Minibinder variants against an AbrB family transcriptional regulator

The target was an AbrB family transcriptional regulator from Oxalobacteraceae.

Target sequence: MKLRKIGNSQGTTFSREMLNKAGFQDGQELDVLVTMGEIKIVPTVVSGVTVSFTPAEAKALAAGKLDSRSGEAALTKVRRMIGAE

Starting binder: GRVFNIGFANEGLNLQVEFEYNPDGSVRVQLIRRRHKRRSPEEVAELRRRYREEARELLRHRDLRRFLRIIIRLMRRSKDPDVRRMARYLERLQ

Predicted starting complex, target first:
Amino acid sequence: MKLRKIGNSQGTTFSREMLNKAGFQDGQELDVLVTMGEIKIVPTVVSGVTVSFTPAEAKALAAGKLDSRSGEAALTKVRRMIGAE
Amino acid sequence: GRVFNIGFANEGLNLQVEFEYNPDGSVRVQLIRRRHKRRSPEEVAELRRRYREEARELLRHRDLRRFLRIIIRLMRRSKDPDVRRMARYLERLQ
Repeated sequence: MKLRKIGNSQGTTFSREMLNKAGFQDGQELDVLVTMGEIKIVPTVVSGVTVSFTPAEAKALAAGKLDSRSGEAALTKVRRMIGAE
Repeated sequence: GRVFNIGFANEGLNLQVEFEYNPDGSVRVQLIRRRHKRRSPEEVAELRRRYREEARELLRHRDLRRFLRIIIRLMRRSKDPDVRRMARYLERLQ
């Protein structure tokens, strides 16, 4: 593996074998840790829940109308996201 | 849509909230806990600087600021001590 010029930067490619041994998938989100003489590439370990609020739900939360239908739906989503159930 | 990442970091842990605000008014929110084997103090300082900058920008939007206030209140009631710590941190930004 050698660094090569790519535009105004330097780059390299990973072999399929290397990626398979590392367990990386296409589109894998990676974190990069840099110190003198070392570039460490690791998968980002994520623990959390994603919730999506509709426009009505987001509006209800922003307005503080938490006892409305949309507000109650939004609160249920937040409780799930933060583990309050 | 516009994405904000705000949170707290140290050498082995990030606790962050990612907000995506879309043109249609919908919002995607993700509570993220990232664990790392090692970070330098310089890497931690840069991440904290970016979180602070994004928090300042998020708080300039009245609707997102109000939205965050509700989420923080609920995060304080979480059974997860890291989530509660995050809530206390975010309250100081308000």

All structures and binding effects here came from computation, not from measurement.

The first variant combined the binder mutations K37->A and V83->I, and its predicted hold on the target was tighter than the starting design's. In a binder loop, K37 had no stable partner, whereas A37 rested against target L33. In the third helix, V83 had only grazed target I82, and the larger isoleucine packed against it. Binder R35 also gained a backbone hydrogen bond with target V45, while binder Q30 lost its bond to target T50. Better hydrophobic contact may have helped, but this variant could not separate the two mutations. Both were carried forward.

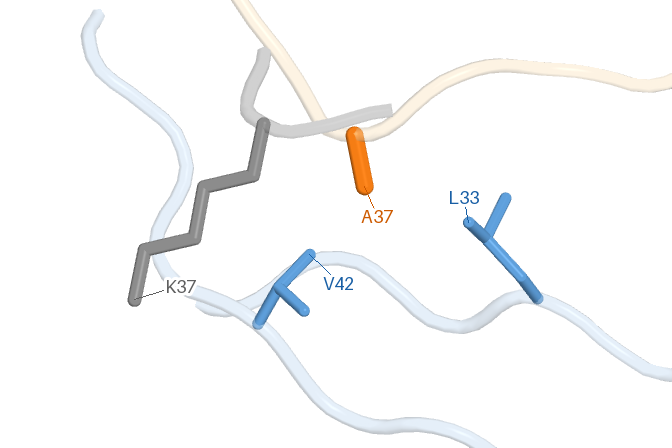
K37->A with target L33 and V42, showing the old side chain in gray, the new one in orange and target residues in blue. These views use one predicted model apiece and draw its polar contacts as dashes; the text goes by what most predictions agree on, which may be fewer bonds.

D24->W was likely a setback for predicted binding, compared with the best design so far. The aspartate in this binder loop only brushed target P55, and tryptophan did no more despite its large ring. The contacts did not explain the decline, and D24 stayed.

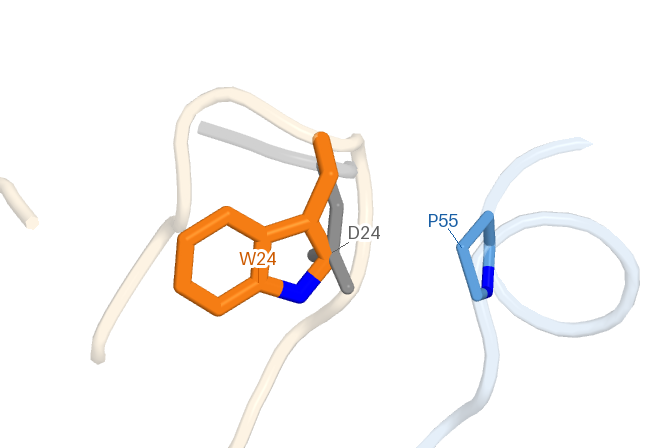
D24->W beside target P55.

Together, V27->F and V29->M gave what was modelled as probably a worse binder. Both positions lay in the binder's third strand and kept their backbone hydrogen bonds, to target F53 and V51 respectively. F27 packed against target F53 as well as A58, and M29 met target F53 and M81 as valine had. Binder F67, however, lost contact with target A58. The added bulk may have crowded the area where the binder's strand and second helix met the target, though neither mutation could be blamed individually. Both valines were kept.

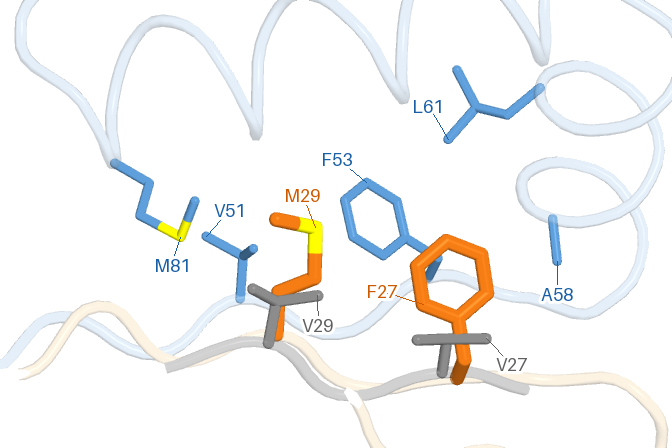
V27->F and V29->M among target V51, F53, A58, L61 and M81.

The V17->L variant was predicted to associate with the target more readily than the best design so far. Valine, in the binder's second strand, had made no lasting contact, while the longer leucine just reached target M81. The hydrogen bond between binder Q30 and target T50 also returned. Leucine may have filled out the hydrophobic surroundings of the methionine, although so light a touch was thin evidence. L17 was carried forward.

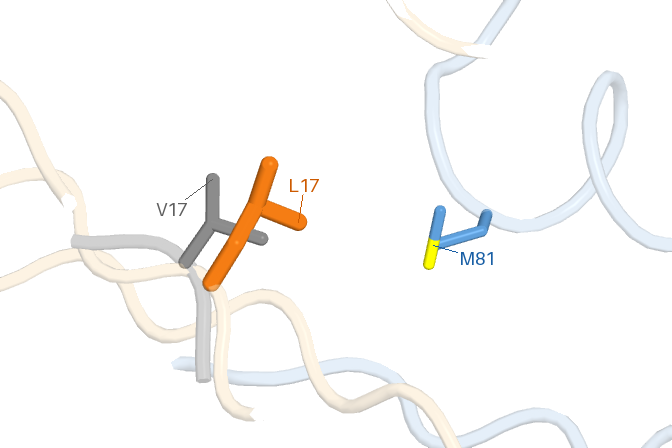
V17->L near target M81.

F67->I tightened the binder's predicted hold further. From the second helix, phenylalanine had packed against target F53, A58 and L61. Isoleucine gave up F53, kept A58 and L61, and added A62 on the same target helix. A compact, branched side chain plausibly fitted that surface of alanines and leucine better than a broad ring. I67 joined L17, A37 and I83 in the best design so far.

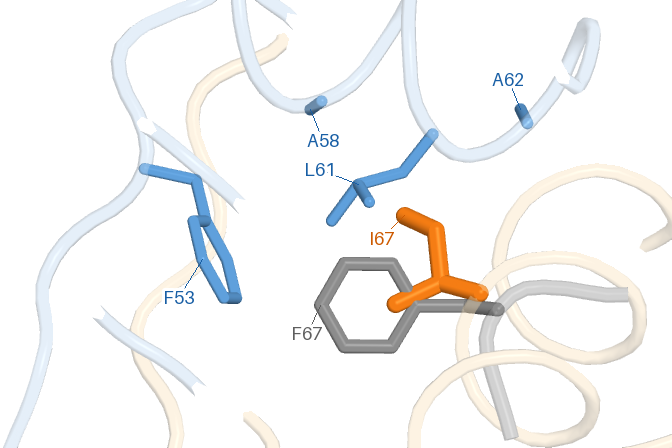
F67->I with target F53, A58, L61 and A62.

R28->T was likely a wash, according to the prediction. Arginine in the binder's third strand had lain against target T50, whereas threonine hydrogen bonded to target S52. Trading one modest contact for another along these small polar residues apparently changed little, and R28 stayed.

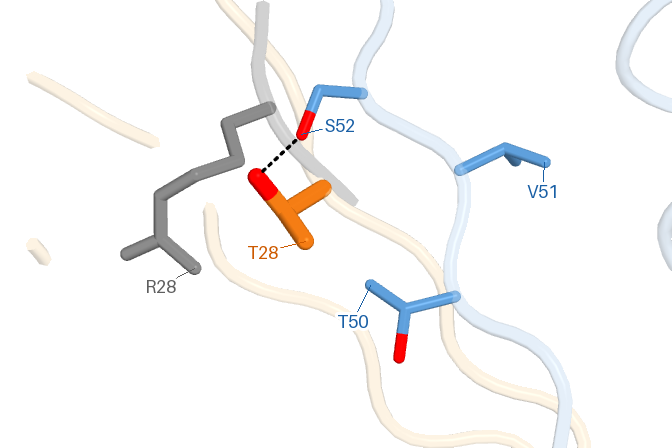
R28->T opposite target T50, V51 and S52.

Pairing Q30->S with R34->V was probably neutral for computed binding. In the third strand, serine preserved both the hydrogen bond and the packing that glutamine had with target T50. R34 had leaned on target V46, while valine only skimmed target P43 through V46. Elsewhere, binder I70 picked up target L61 and L66, and binder A37 lost its backbone hydrogen bond to target D31. Gains and losses may have cancelled, and neither mutation was kept.

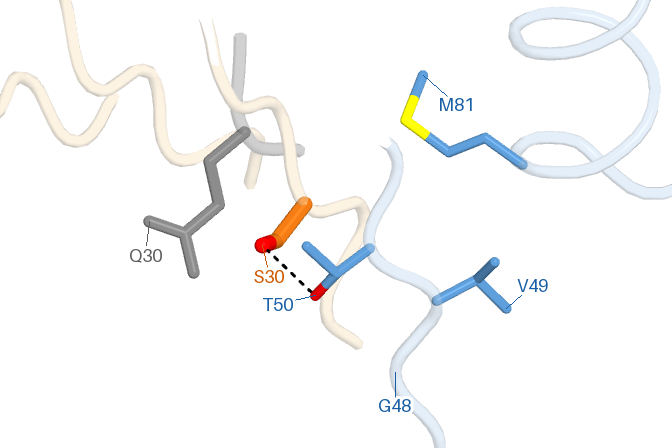
Q30->S with target G48, V49, T50 and M81.

With R28->K, the binder was expected to associate about as readily as the best design so far. Lysine kept the positive charge and lay against target T50 just as arginine had. Binder K79 gained a salt bridge with target E85, while binder R66 lost its hydrogen bond to the backbone of target A62. This conservative swap was not adopted.

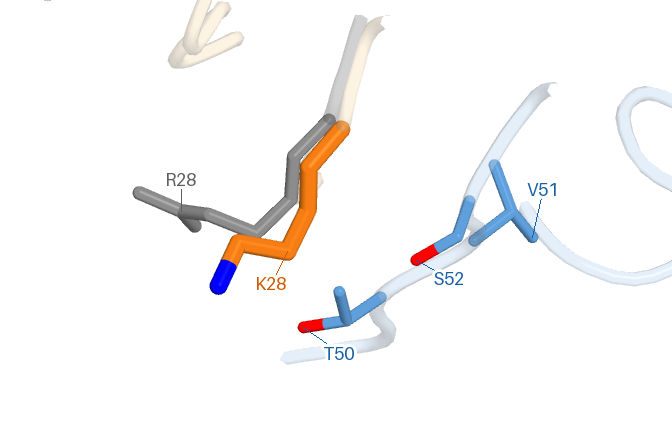
R28->K near target T50, V51 and S52, with the old binder laid onto the new pose.

I32->S plus R35->V left the predicted hold about where it was. In the third strand, isoleucine had only grazed target V46, S47 and G48, and serine still grazed the latter two. V35 kept the backbone hydrogen bond that arginine had made with target V45. This stretch seemed to rely on its main chain more than on these side chains. Neither mutation went forward.

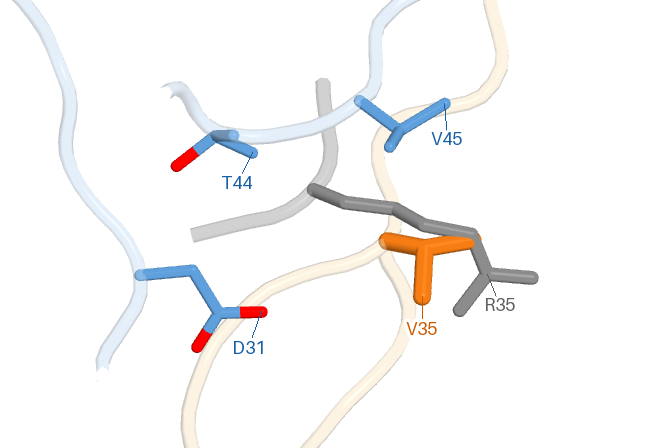
R35->V with target D31, T44 and V45.

V29->Y was predicted to be a large setback. Tyrosine retained the backbone bond to target V51 and the packing against target F53 and M81, and added packing against V51. Binder I70 also reached target L66. Lost contacts therefore did not explain the result. A reasonable inference was that this hydrophobic site suited a small side chain and poorly accommodated a bulky ring with a polar hydroxyl. A size limit would also fit the earlier variant containing M29. V29 stayed.

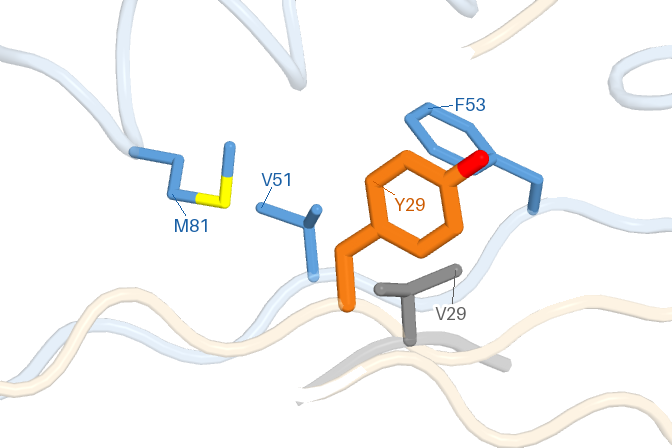
V29->Y among target V51, F53 and M81.

R28->Q came out of the modelling as probably a neutral change. Glutamine exchanged arginine's contact with target T50 for packing and a hydrogen bond at target S52, and binder I70 gained contact with target L66. With arginine, threonine, lysine and glutamine all faring alike, the position appeared to accept polar side chains whether charged or not. R28 was retained.

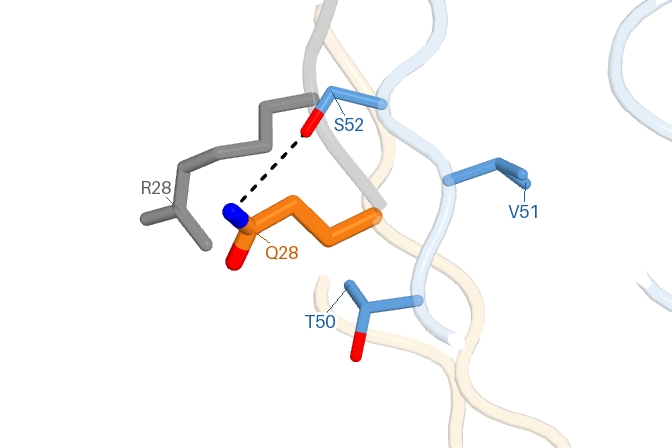
R28->Q opposite target T50, V51 and S52.

A37->K, which restored the starting residue, was predicted to let the binder associate about as readily as the best design so far. Alanine's backbone had been hydrogen bonded to target D31, while lysine found no consistent partner. That loop contact thus looked dispensable, which pointed to V83->I as the likelier source of the first variant's gain, although the binder had changed elsewhere since then. A37 remained.

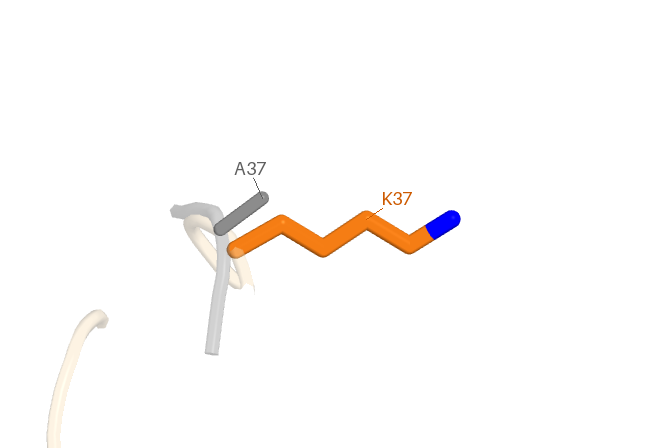
A37->K, with the old binder laid onto the new pose and no target residue close enough to draw.

R35->M with K79->T left the modelled grip essentially unchanged. M35 kept the strand's backbone pairing with target V45 and added a backbone hydrogen bond to target T44. In a binder loop, T79 hydrogen bonded to the backbone of target G83, where lysine had made no steady contact. Binder H36 also met target V42 and binder E43 formed a salt bridge with target K40, while binder A37 lost its bond to target D31. The new polar contacts may have done little more than replace bonds to water. The pair was set aside.

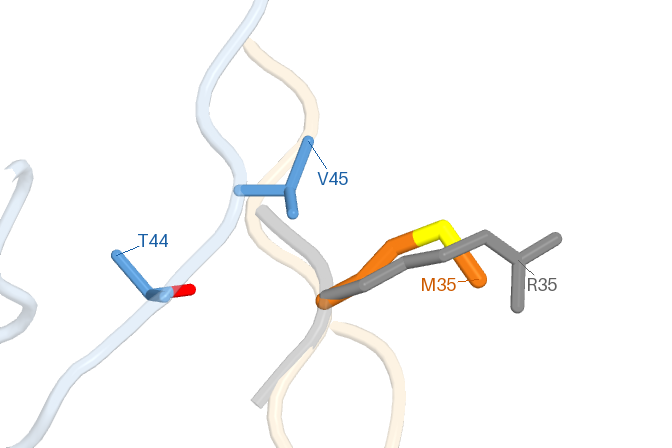
R35->M beside target T44 and V45, with the old binder laid onto the new pose.

V27->M was likely a wash for predicted affinity. Methionine kept valine's backbone bond and packing with target F53 but lost target A58. Binder I67 also lost A58, and binder R66 lost its bond to the backbone of target A62, while binder I70 gained target L61 and L66. The neighboring helix seemed able to adjust to a flexible side chain here, without net benefit. V27 stayed.

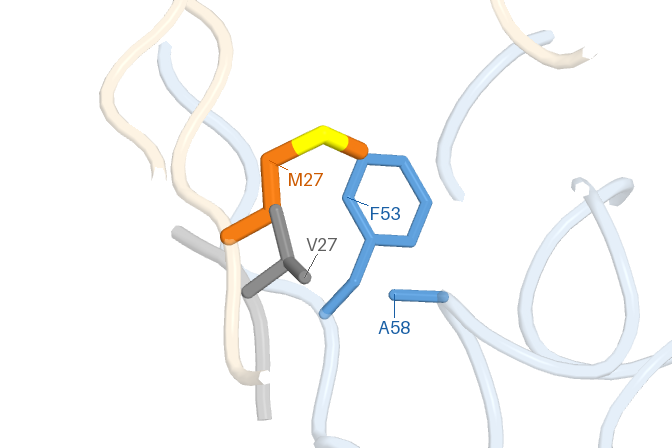
V27->M with target F53 and A58.

R33->M was computed to be probably neutral. Arginine and methionine made the same backbone hydrogen bond from the third strand to target S47, an interaction that needed no charged side chain. The mutation was not kept.

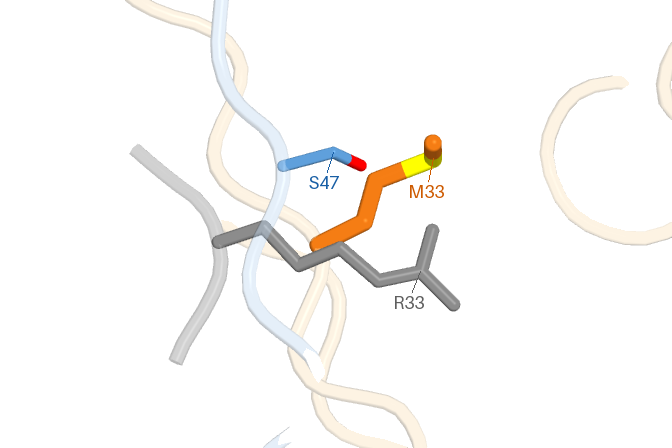
R33->M beside target S47.

The variant carrying Q30->S and L74->E was expected to associate about as readily as the best design so far. Serine again preserved the contacts with target T50. In the second helix, leucine had packed against target V78, while glutamate lay along target L75, V78 and R79 and formed a salt bridge with that arginine. Binder R66 lost its bond to the backbone of target A62. The charge pairing may have offset the cost of placing a carboxylate beside hydrophobic residues. Neither mutation was adopted.

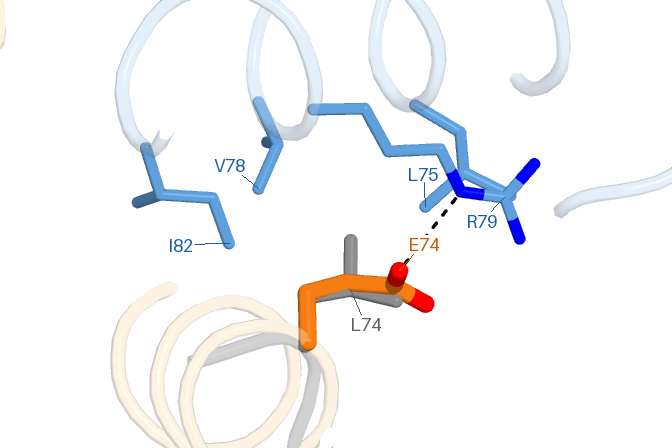
L74->E with target L75, V78, R79 and I82, with the old binder laid onto the new pose.

R35->L neither tightened nor loosened the predicted hold appreciably. Leucine kept the backbone bond with target V45 and added packing against it, while binder A37 lost its bond to target D31. Every residue tried at binder position 35 had preserved that backbone pairing, which probably explained the tolerance. R35 stayed.

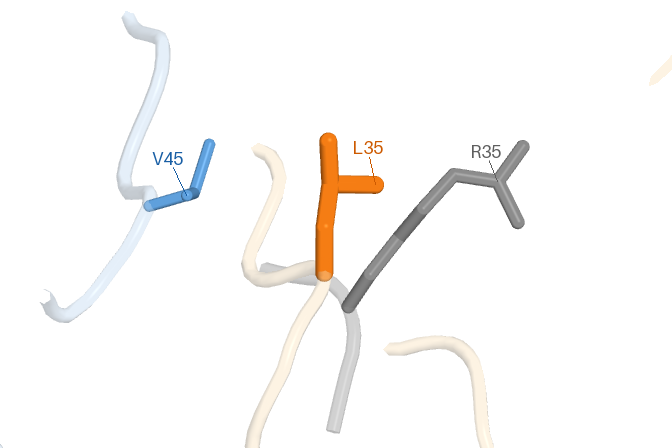
R35->L beside target V45.

R73->V likely made no difference to modelled binding. Arginine in the second helix had only brushed target L66, and the shorter valine had no regular contact, so there was apparently little to lose. It was not carried forward.

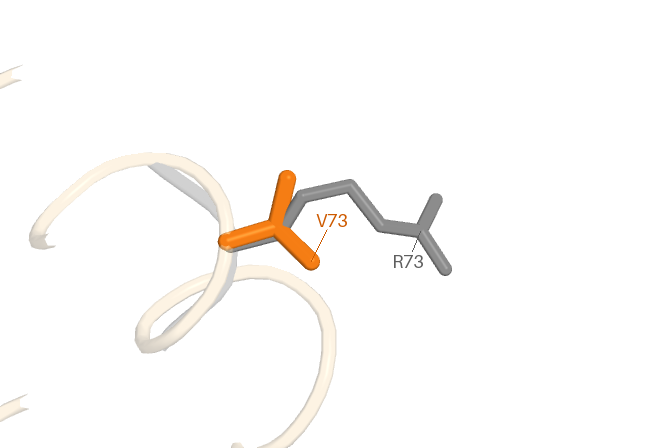
R73->V, with the old binder laid onto the new pose and no target residue near enough to show.

The best design overall carried V17->L, K37->A, F67->I and V83->I. It was predicted to be a far better binder than the start, and its interface was modelled with confidence.

Final binder: GRVFNIGFANEGLNLQLEFEYNPDGSVRVQLIRRRHARRSPEEVAELRRRYREEARELLRHRDLRRILRIIIRLMRRSKDPDIRRMARYLERLQ

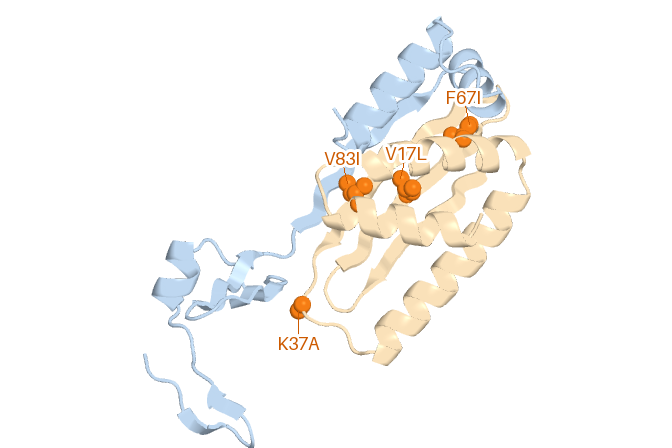
The whole final complex, with the target in pale blue, the binder in pale orange and side chains that differ from the start as orange spheres.

Taken together, the predictions favored a binder that paired a strand with the target's own. The backbones of binder positions 27, 29, 31, 33 and 35 bonded to target F53, V51, V49, S47 and V45, respectively. Along that strand, compact aliphatic side chains suited the hydrophobic patch: binder V27 against target F53 and A58, V29 against target F53 and M81, and L31 against target M81 and I82. Various polar residues served at binder positions 28 and 30, and positions 32 through 35 tolerated the replacements tried.

The binder's second helix supplied much of the remaining interface. The predictions preferred isoleucine to phenylalanine at position 67, facing target A58, L61 and A62, while binder I71, L74 and M75 covered target V78, M81 and I82. Position 74 also accepted a glutamate paired with target R79. Slightly larger aliphatic residues were favored at binder position 17 and probably 83, although neither was a main contact in the final model. The predictions argued most strongly against tyrosine at binder position 29, and also against enlarging 27 and 29 together or placing tryptophan at 24. Extra hydrogen bonds and salt bridges around the edges were not enough to improve predicted binding.